Substitutions in a minibinder against a fibrinogen C domain-containing protein

The target is fibrinogen C domain-containing protein 1-like from Corticium candelabrum, possibly represented here by one domain. The site considered lies toward its C-terminal end, where loops and helical segments present a mixture of aromatic, polar and charged side chains.

Target sequence: MLIVKTTSTKQAFTRSKDELTRPTVMELYNPQKKVKVSADASSHGLDARCDQLSREEMKLVSAVAIVFIVSSSCNASQTNSSCCYADVIPLNCHHALILGHTVTGVYVIDPRDGLGSFPVWCDMKTNGGGWTVFQRRRDGSVNFNRGWADYREGFGTLNGEFWLGLDKIHRLATSQVLRFDLVDFDNEKRHAEYDSFTVGPLASTYLMYVGKYSGNAGDSFSRHSGYVFATKDKDSSPNCPAQYKGAWWYEVCHDSNLNGLYLKGPTDQWATGVVWKTWKGHGYSLKFTELKMRPQ

Starting minibinder, 78 residues: MTEEEVIEIMVELWKRGDREAAKEVYRAFVEEGLKDGMSPDEAEEFAMELAESAEMTKEEAWNIIKELMQIYFEVKKQ

This is the structural model for those sequences.
């Protein structure tokens, strides 16, 4: 009875209370998941009570949080982080970070909108971490001059260059913080942030809005707020995708073209490259981009 | 000729519909500018000032800037 470690118990409940307002099934694609499921309340103490105490100690929070933790197959152990976190499917990369996953890499997430889980790249380091990455350019290995179907579904590989897919971006992008991380061929780094980012559904043609700019790359994205997504085969813009070999929320036509051709620095193919106008102009194609979002 | 005078001439030619003459004026301007190290960014800024002075629509402005930048790079290659 007095053997229970009250400190570990309180830490688990405090963290669980704030993090567990969402529906259940917090599972990682971790091969150790089965081991954690088989870890029952064989021994005592708070650590052995992780699988038991998550059920019992949830009584200190709302009924929803209590049911959520108790229904988890993980030992809600603060001392056995590898075991407890393998059974939780986070809502997004920020939620994965809150759950104690601090390693940048591939995670399975589920926004719990009834449309299923999917893998993403999580950046757990940049500016506090918790970023869900939806685009990367780095070496030109993937063709980004693609059509509507590919831009809806996504393409590339999460460990290399990729576009997550507009349907998945829409499922994540409601009033998120948006960040652009940019690198030129001199390895100089800049970033842009927007304090809100929303991408509408297919029915709106993925209408996009952003909020207030901050950063050191200059504002090359606010011009695109209020515009729909366009590809070479589905285009309501003045032929911008066909002319500039990309896919974007084109206006007439762009201050940014981060899905453009990978032209490796200065180029005579004006406005066709991986462009961030306010930093390097329309005649320069960047070395690296990452487009990422997280909750406010 | 000053940059402002070149713009005024090009605006007049543009409004008369004499687009090829306007482009030849620009080509001459770029030939002189490249002797002094005119950058692509400076050439683009000039084209934006031209579009603004001629009160072009957004689509007209984008198209003329594109065409003038093509001329800039053609001359630079010579």
């Amino acid at each position: 009875m007095l053997i229970v470690k009250t400190t570990s118990t309180k830490q688990a409940f405090t963290r669980s209370k704030d993090e567990l307002t969402r529906p259940t099934v917090m599972e990682l694609y971790n091969p150790q998941k089965k081991v954690k499921v088989s870890a029952d309340a064989s021994s005592h103490g708070l650590d052995a009570r992780c699988d038991q105490l998550s059920r019992e100690e949830m009584k200190l929070v709302s009924a929803v949080a209590i049911v959520f933790i108790v229904s988890s197959s993980c030992n809600a152990s603060q001392t056995n982080s590898s075991c407890c976190y393998a059974d939780v499917i986070p809502l997004n990369c920020h939620h994965a970070l809150i759950l104690g996953h601090t390693v940048t890499g591939v995670y399975v997430i589920d926004p719990r909108d009834g449309l299923g889980s999917f893998p993403v790249w999580c950046d757990m380091k940049t500016n506090g971490g918790g970023w869900t990455v939806f685009q990367r350019r780095r070496d030109g290995s993937v063709n980004f001059n693609r059509g509507w179907a590919d831009y809806r579904e996504g393409f590339g590989t999460l460990n290399g260059e990729f576009w997550l897919g507009l349907d998945k971006i829409h499922r994540l992008a409601t009033s998120q913080v948006l960040r652009f991380d940019l690198v030129d061929f001199d390895n100089e780094k800049r970033h842009a942030e927007y304090d809100s980012f929303t991408v509408g559904p297919l029915a709106s043609t993925y209408l996009m809005y952003v909020g207030k700019y901050s950063g050191n790359a200059g504002d090359s994205f606010s011009r695109h707020s209020g515009y729909v997504f366009a590809t070479k085969d589905k285009d309501s813009s003045p032929n911008c995708p066909a002319q500039y070999k990309g896919a974007w929320w084109y206006e007439v036509c762009h201050d940014s073209n981060l899905n453009g051709l990978y032209l490796k620095g200065p180029t005579d193919q004006w406005a066709t490259g991986v462009v961030w106008k306010t930093w390097k102009g329309h005649g320069y194609s960047l070395k690296f981009t990452e487009l990422k979002m997280r909750p406010q | 000729m000053t940059e402002e005078e070149v713009i005024e001439i090009m605006v007049e030619l543009w409004k008369r519909g004499d687009r090829e003459a306007a482009k030849e004026v620009y080509r001459a301007f770029v030939e002189e500018g490249l002797k002094d190290g005119m950058s692509p960014d400076e050439a683009e800024e000039f084209a934006m000032e031209l579009a603004e002075s001629a009160e072009m629509t957004k689509e007209e402005a984008w198209n003329i800037i594109k065409e003038l930048m093509q001329i800039y790079f053609e001359v630079k290659k010579q």

All structures are computed, so every effect on binding is a prediction rather than a measurement. Each trial modifies the best design so far, called the parent.

Trial 1 changes Gly33 to Asn in binder helix 2. The starting design has no reliable placement on the target, so the glycine has no assignable contacts. With Asn33 in place, the binder is predicted to roughly match the parent. The asparagine makes no consistent target contact and is not kept.

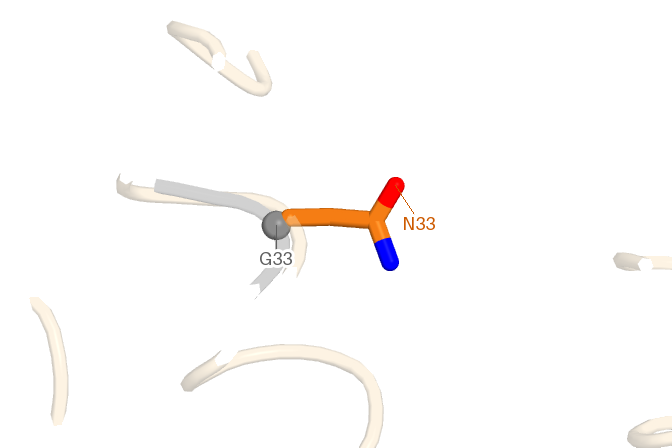
Gly33 to Asn, with the old side chain gray and the new one orange; target residues, blue in close-ups, are too distant to draw here. Only one of the repeated predictions is pictured each time, with dashes for its possible hydrogen bonds; the text counts only contacts that most of the models share.

Trial 2 changes Trp62 to Phe in binder helix 4, again without defined starting contacts. Following this substitution, the target is expected to be bound worse than by the parent. The smaller ring is not adopted, and since neither design docks convincingly, contacts cannot explain the difference.

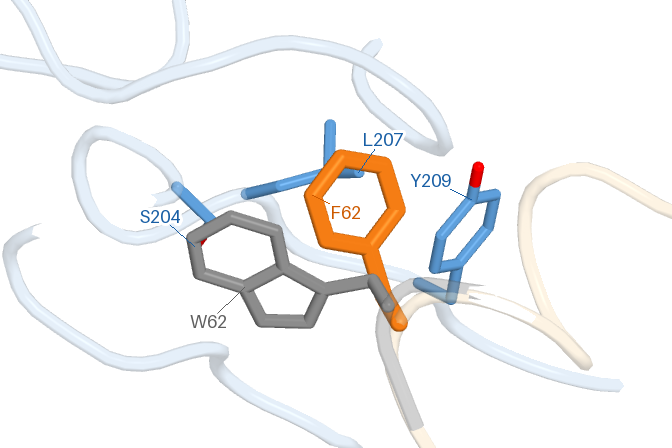
Trp62 to Phe in superposed binders, with target Ser204, Leu207 and Tyr209.

Trial 3 changes Lys66 to His in helix 4, where the lysine likewise has no defined partner. Carrying His66, the design is predicted to be a far stronger binder, and it becomes the parent. The histidine hydrogen-bonds to target Tyr244 and rests against both Tyr244 and Trp270. A compact polar ring plausibly suits these aromatic residues better than a flexible, charged chain.

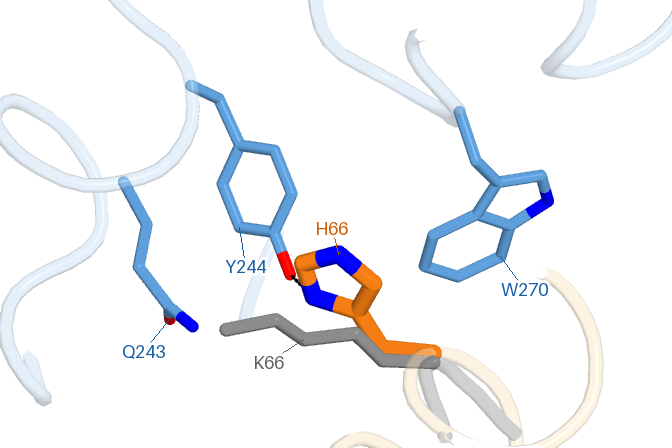
Lys66 to His, with target Gln243, Tyr244 and Trp270.

Trial 4 repeats Gly33 to Asn in the new parent, whose glycine has no lasting contact with the target. Taken alone, this variant may well bind about as tightly as the parent, according to the model. Asn33 also stays out of the interface, which probably explains the indifference, and glycine remains.

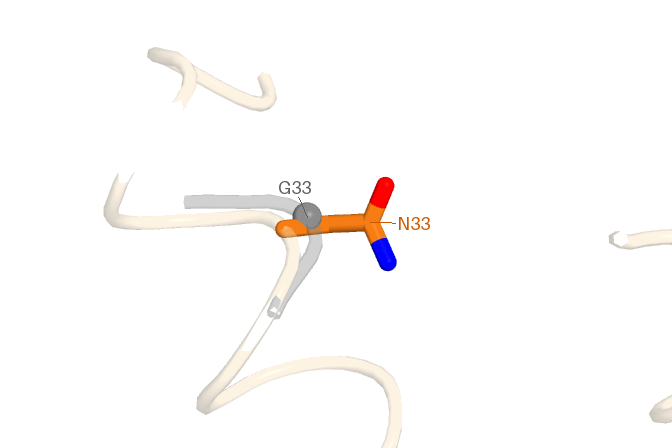
Gly33 to Asn, with no target residue near enough to draw.

Trial 5 combines Glu44 to Lys in helix 3 with Lys58 to Asn in helix 4. Glu44 lies against target Trp270 and His282 and hydrogen-bonds to both, while Lys58 forms a salt bridge with target Glu251. With both substitutions in place, the binder is predicted to underperform the parent by a wide margin. It has no dependable placement. Lysine cannot accept hydrogen bonds as glutamate does, and asparagine cannot form the salt bridge, so either loss could contribute.

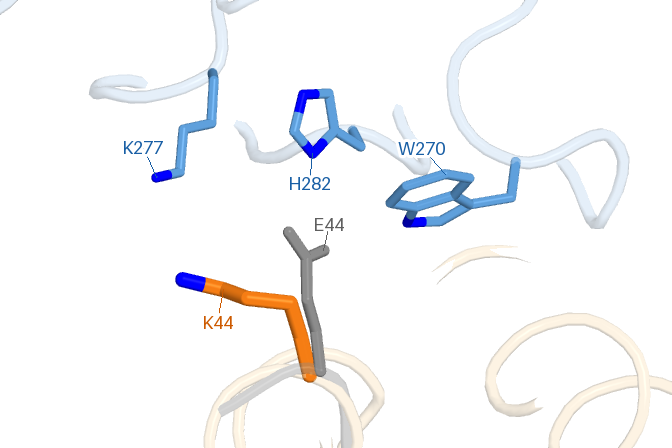
Glu44 to Lys overlaid on the parent's pose, with target Trp270, Lys277 and His282.

Trial 6 changes Met69 to Phe in helix 4, where the methionine leans on target Trp270. Following this substitution, the target is expected to be bound worse than by the parent. Phe69 still meets Trp270 and also reaches target Asp268 and Gly283, so lost contacts do not explain the result. The rigid ring may fit less comfortably than the pliable methionine, which stays.

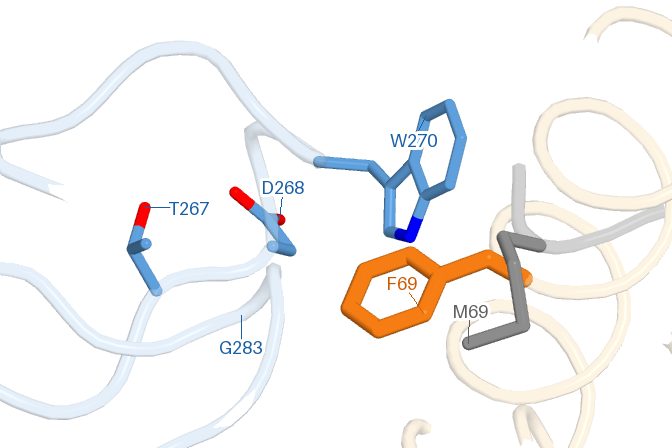
Met69 to Phe, with target Thr267, Asp268, Trp270 and Gly283.

Trial 7 changes Glu44 to Met, replacing the hydrogen-bond partner of target Trp270 and His282. Carrying Met44, the design is predicted to be a far weaker binder than the parent. No reliable binding arrangement remains. Methionine has similar reach but no carboxylate, suggesting that this position needs polar interactions as well as bulk.

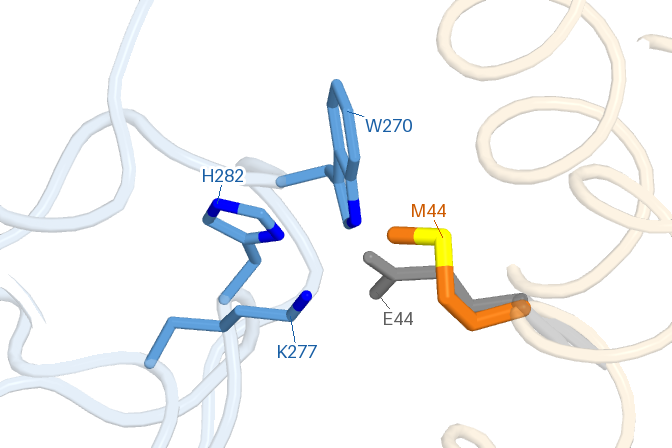
Glu44 to Met overlaid on the parent's pose, with target Trp270, Lys277 and His282.

Trial 8 pairs Glu44 to Met with Lys58 to Ala. In the parent, the glutamate engages target Trp270 and His282, and the lysine target Glu251. This variant may well bind far less tightly than the parent, as modelled. Its placement is again uncertain. Because Met44 alone has a similar effect, the trial says little about the salt bridge.

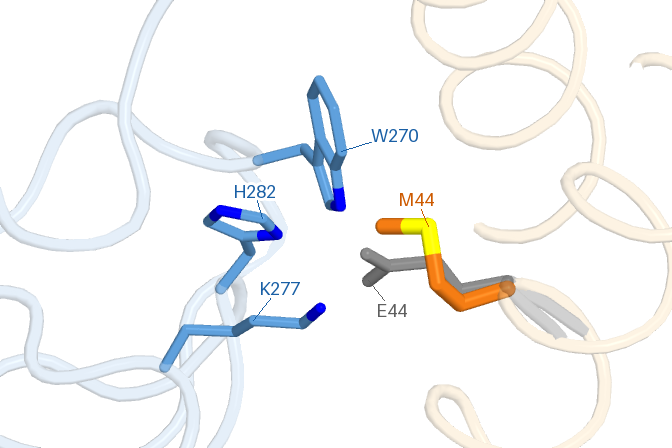
Glu44 to Met from the paired variant, overlaid beside target Trp270, Lys277 and His282.

Trial 9 combines Glu44 to Gln with Glu59 to Ala. Glu44 bonds to target Trp270 and His282, while Glu59, in helix 4, sits against target Pro238 and Val252. With these substitutions in place, the binder is predicted to fall far short of the parent. It finds no convincing pose. Glutamine preserves shape but removes charge, which may matter, although shortening residue 59 could also be responsible.

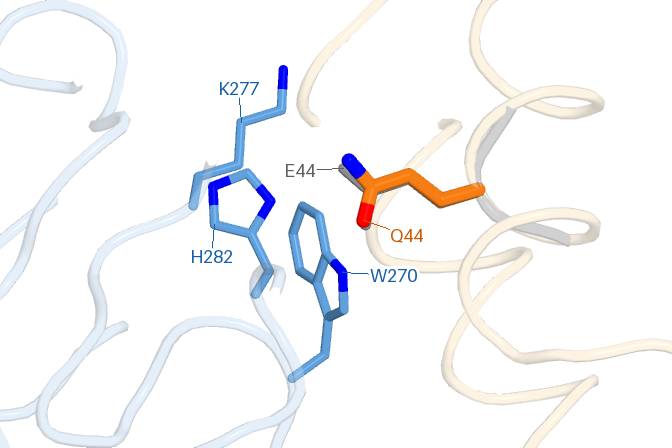
Glu44 to Gln overlaid on the parent's pose, with target Trp270, Lys277 and His282.

Trial 10 changes His66 to Leu, replacing the ring that contacts target Trp270 and hydrogen-bonds to Tyr244. Following this substitution, the target is expected to be bound far worse than by the parent. As with lysine here, the binder cannot be placed reliably. Hydrophobicity alone appears insufficient, pointing to histidine's flat shape, its hydrogen bonding, or both.

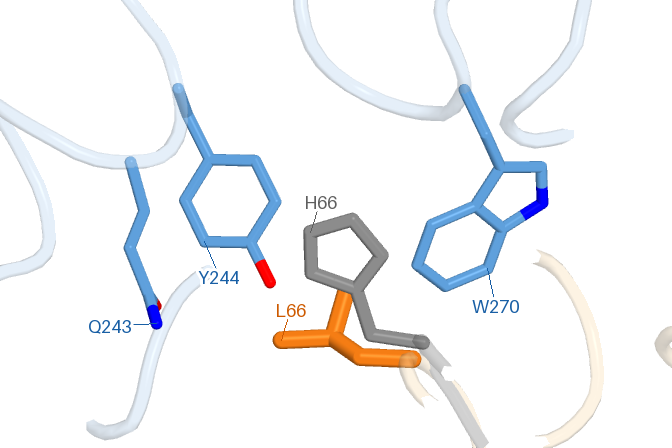
His66 to Leu, with target Gln243, Tyr244 and Trp270.

Trial 11 changes Phe73 to Tyr farther along helix 4, where the phenylalanine lies against target Asp268. Carrying Tyr73, the design is predicted to be a stronger binder, and it becomes the parent. The tyrosine meets the same aspartate, so the contacts offer no clear explanation. Its hydroxyl may better suit this polar loop.

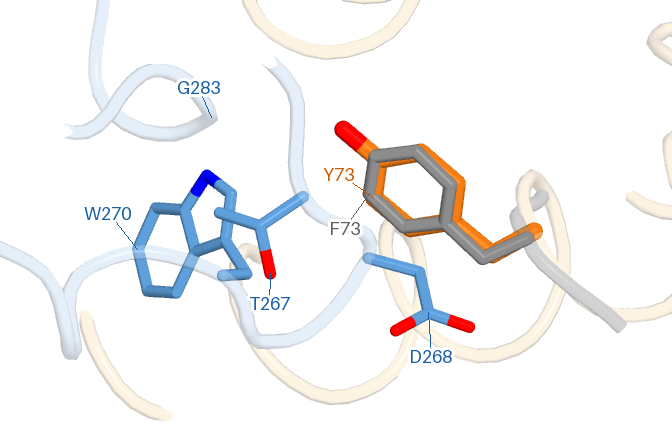
Phe73 to Tyr, with target Thr267, Asp268, Trp270 and Gly283.

Trial 12 changes Met38 to Leu at a binder loop position with no persistent target contact. Taken alone, the Leu38 variant is predicted to bind about as tightly as the parent. Leucine finds no regular partner either, consistent with a conservative exchange outside the interface, and the parent is unchanged.

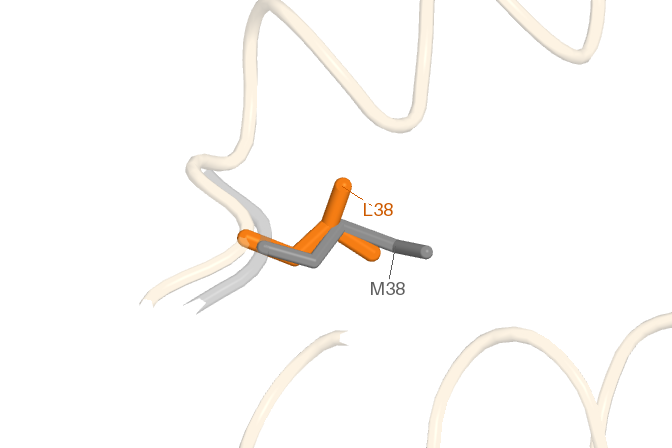
Met38 to Leu, with no target residue near enough to draw.

Trial 13 combines Met48 to Ile in helix 3 with Trp62 to Ala. Met48 only grazes target Lys277, whereas Trp62 hydrogen-bonds to target Tyr244 and nestles among Tyr244, Val252, Cys253, His254, Trp270, Ala271 and His282. With both substitutions in place, the binder is predicted to underperform the parent severely. It loses its defined placement. Removal of the large indole is the likelier cause, though neither substitution is tested separately.

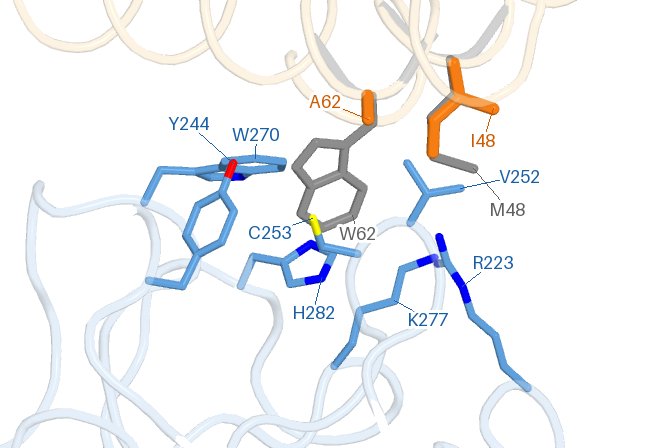
Trp62 to Ala and Met48 to Ile, overlaid beside target Arg223, Tyr244, Val252, Cys253, Trp270, Lys277 and His282.

Trial 14 pairs Met38 to Leu with Asp41 to Asn in helix 3. Met38 has no regular partner, and Asp41 just brushes target Gly281. Following these substitutions, the target is expected to be bound better than by the parent, and both are carried forward. Leu38 remains unengaged, while Asn41 lightly touches target Lys280, Gly281 and His282. Since Leu38 alone is neutral, the gain probably depends on Asn41, although such faint contacts do not reveal why.

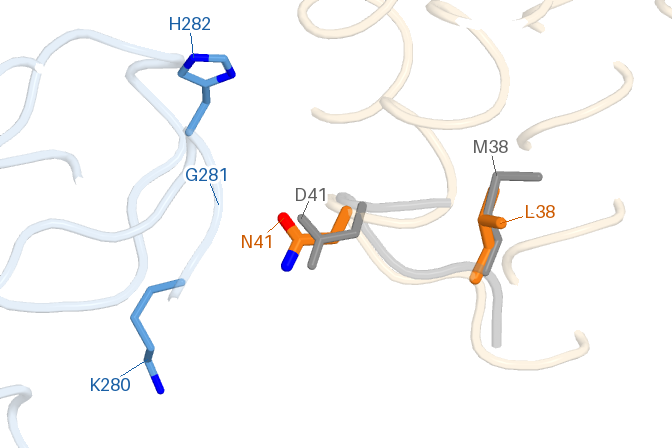
Asp41 to Asn and Met38 to Leu, with target Lys280, Gly281 and His282.

Trial 15 changes Phe29 to Tyr and Glu32 to Ala in helix 2, where neither residue consistently meets the target. Carrying both, the design is predicted to bind much like the parent, which is retained. Neither new side chain joins the interface. Elsewhere, binder Tyr73 gains contact with target Thr267, without evident benefit.

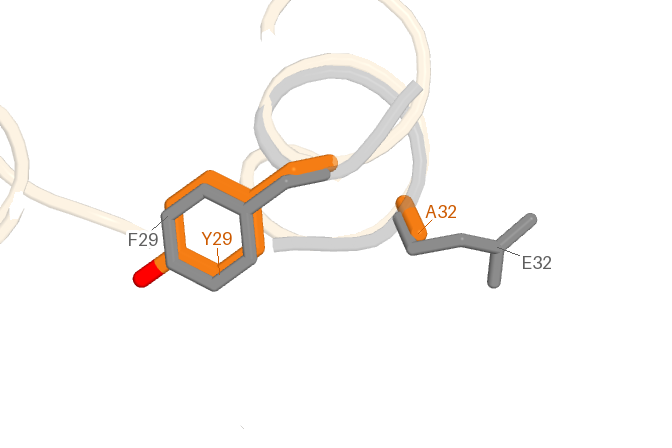
Phe29 to Tyr and Glu32 to Ala, with no target residue near enough to draw.

Trial 16 isolates Glu32 to Ala, replacing a glutamate that lacks a stable target partner. Taken alone, this variant may well bind as tightly as the parent in the model. Alanine is equally unengaged, suggesting that this charge matters little, and it is not adopted.

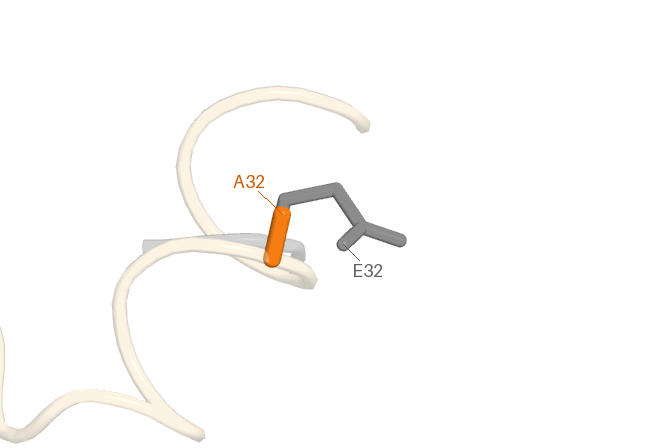
Glu32 to Ala, with no target residue near enough to draw.

Trial 17 combines Glu44 to Lys with Lys58 to Arg. Glu44 still bonds to target Trp270 and His282, and Lys58 pairs with target Glu251. With these substitutions in place, the binder is predicted to underperform the parent greatly. It docks differently: Lys44 touches target Pro238 and hydrogen-bonds to its backbone and to Gln243, while Arg58 lies on target Trp270. Arginine preserves the charge at position 58, making the reversal at 44 the more plausible cause.

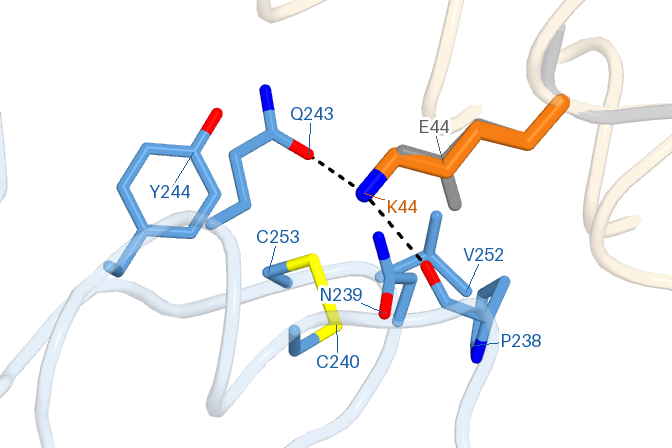
Glu44 to Lys in superposed binders, with target Pro238, Asn239, Cys240, Gln243, Tyr244, Val252 and Cys253.

The best design overall comes from trial 14 and is predicted to bind far better than the start, with a confidently modelled interface. It carries Met38 to Leu, Asp41 to Asn, Lys66 to His and Phe73 to Tyr.

Final sequence: MTEEEVIEIMVELWKRGDREAAKEVYRAFVEEGLKDGLSPNEAEEFAMELAESAEMTKEEAWNIIHELMQIYYEVKKQ

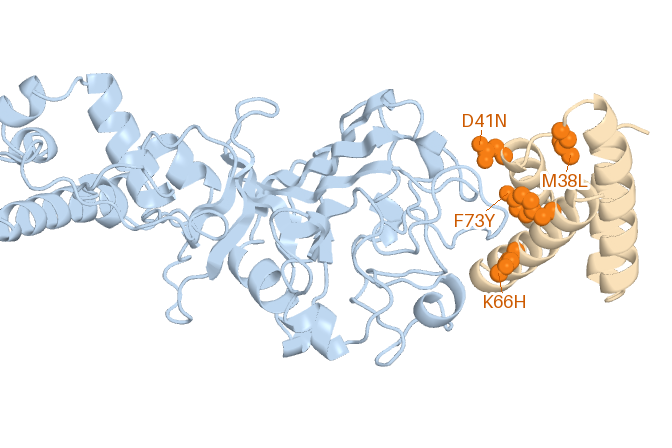
The final complex, with the target pale blue, the binder pale orange and side chains that differ from the start as orange spheres.

The predictions favor an interface carried by binder helix 4 against target Tyr244 and Trp270. Position 62 appears to need a large aromatic group, as in tryptophan, and position 66 the polar ring of histidine, which in the final design hydrogen-bonds to target Gln243 as well as Tyr244. Binder Ile65 and a flexible Met69 add packing against Trp270. From helix 3, glutamate is favored at 44 for its bonds to target Trp270 and His282, with neutral asparagine nearby at 41. Tyrosine is preferred at 73, where it hydrogen-bonds to the target's Thr267 backbone in the final model. Binder Lys58 and Lys77 form salt bridges with target Glu251 and Asp268, respectively, and binder Glu59 rests on target Pro238 and Val252, though none is tested alone.

The predictions argue against replacing Glu44, shrinking Trp62, placing lysine or leucine at 66, or putting phenylalanine at 69. The substitutions tried in helix 2, and at loop position 38 alone, make little computed difference.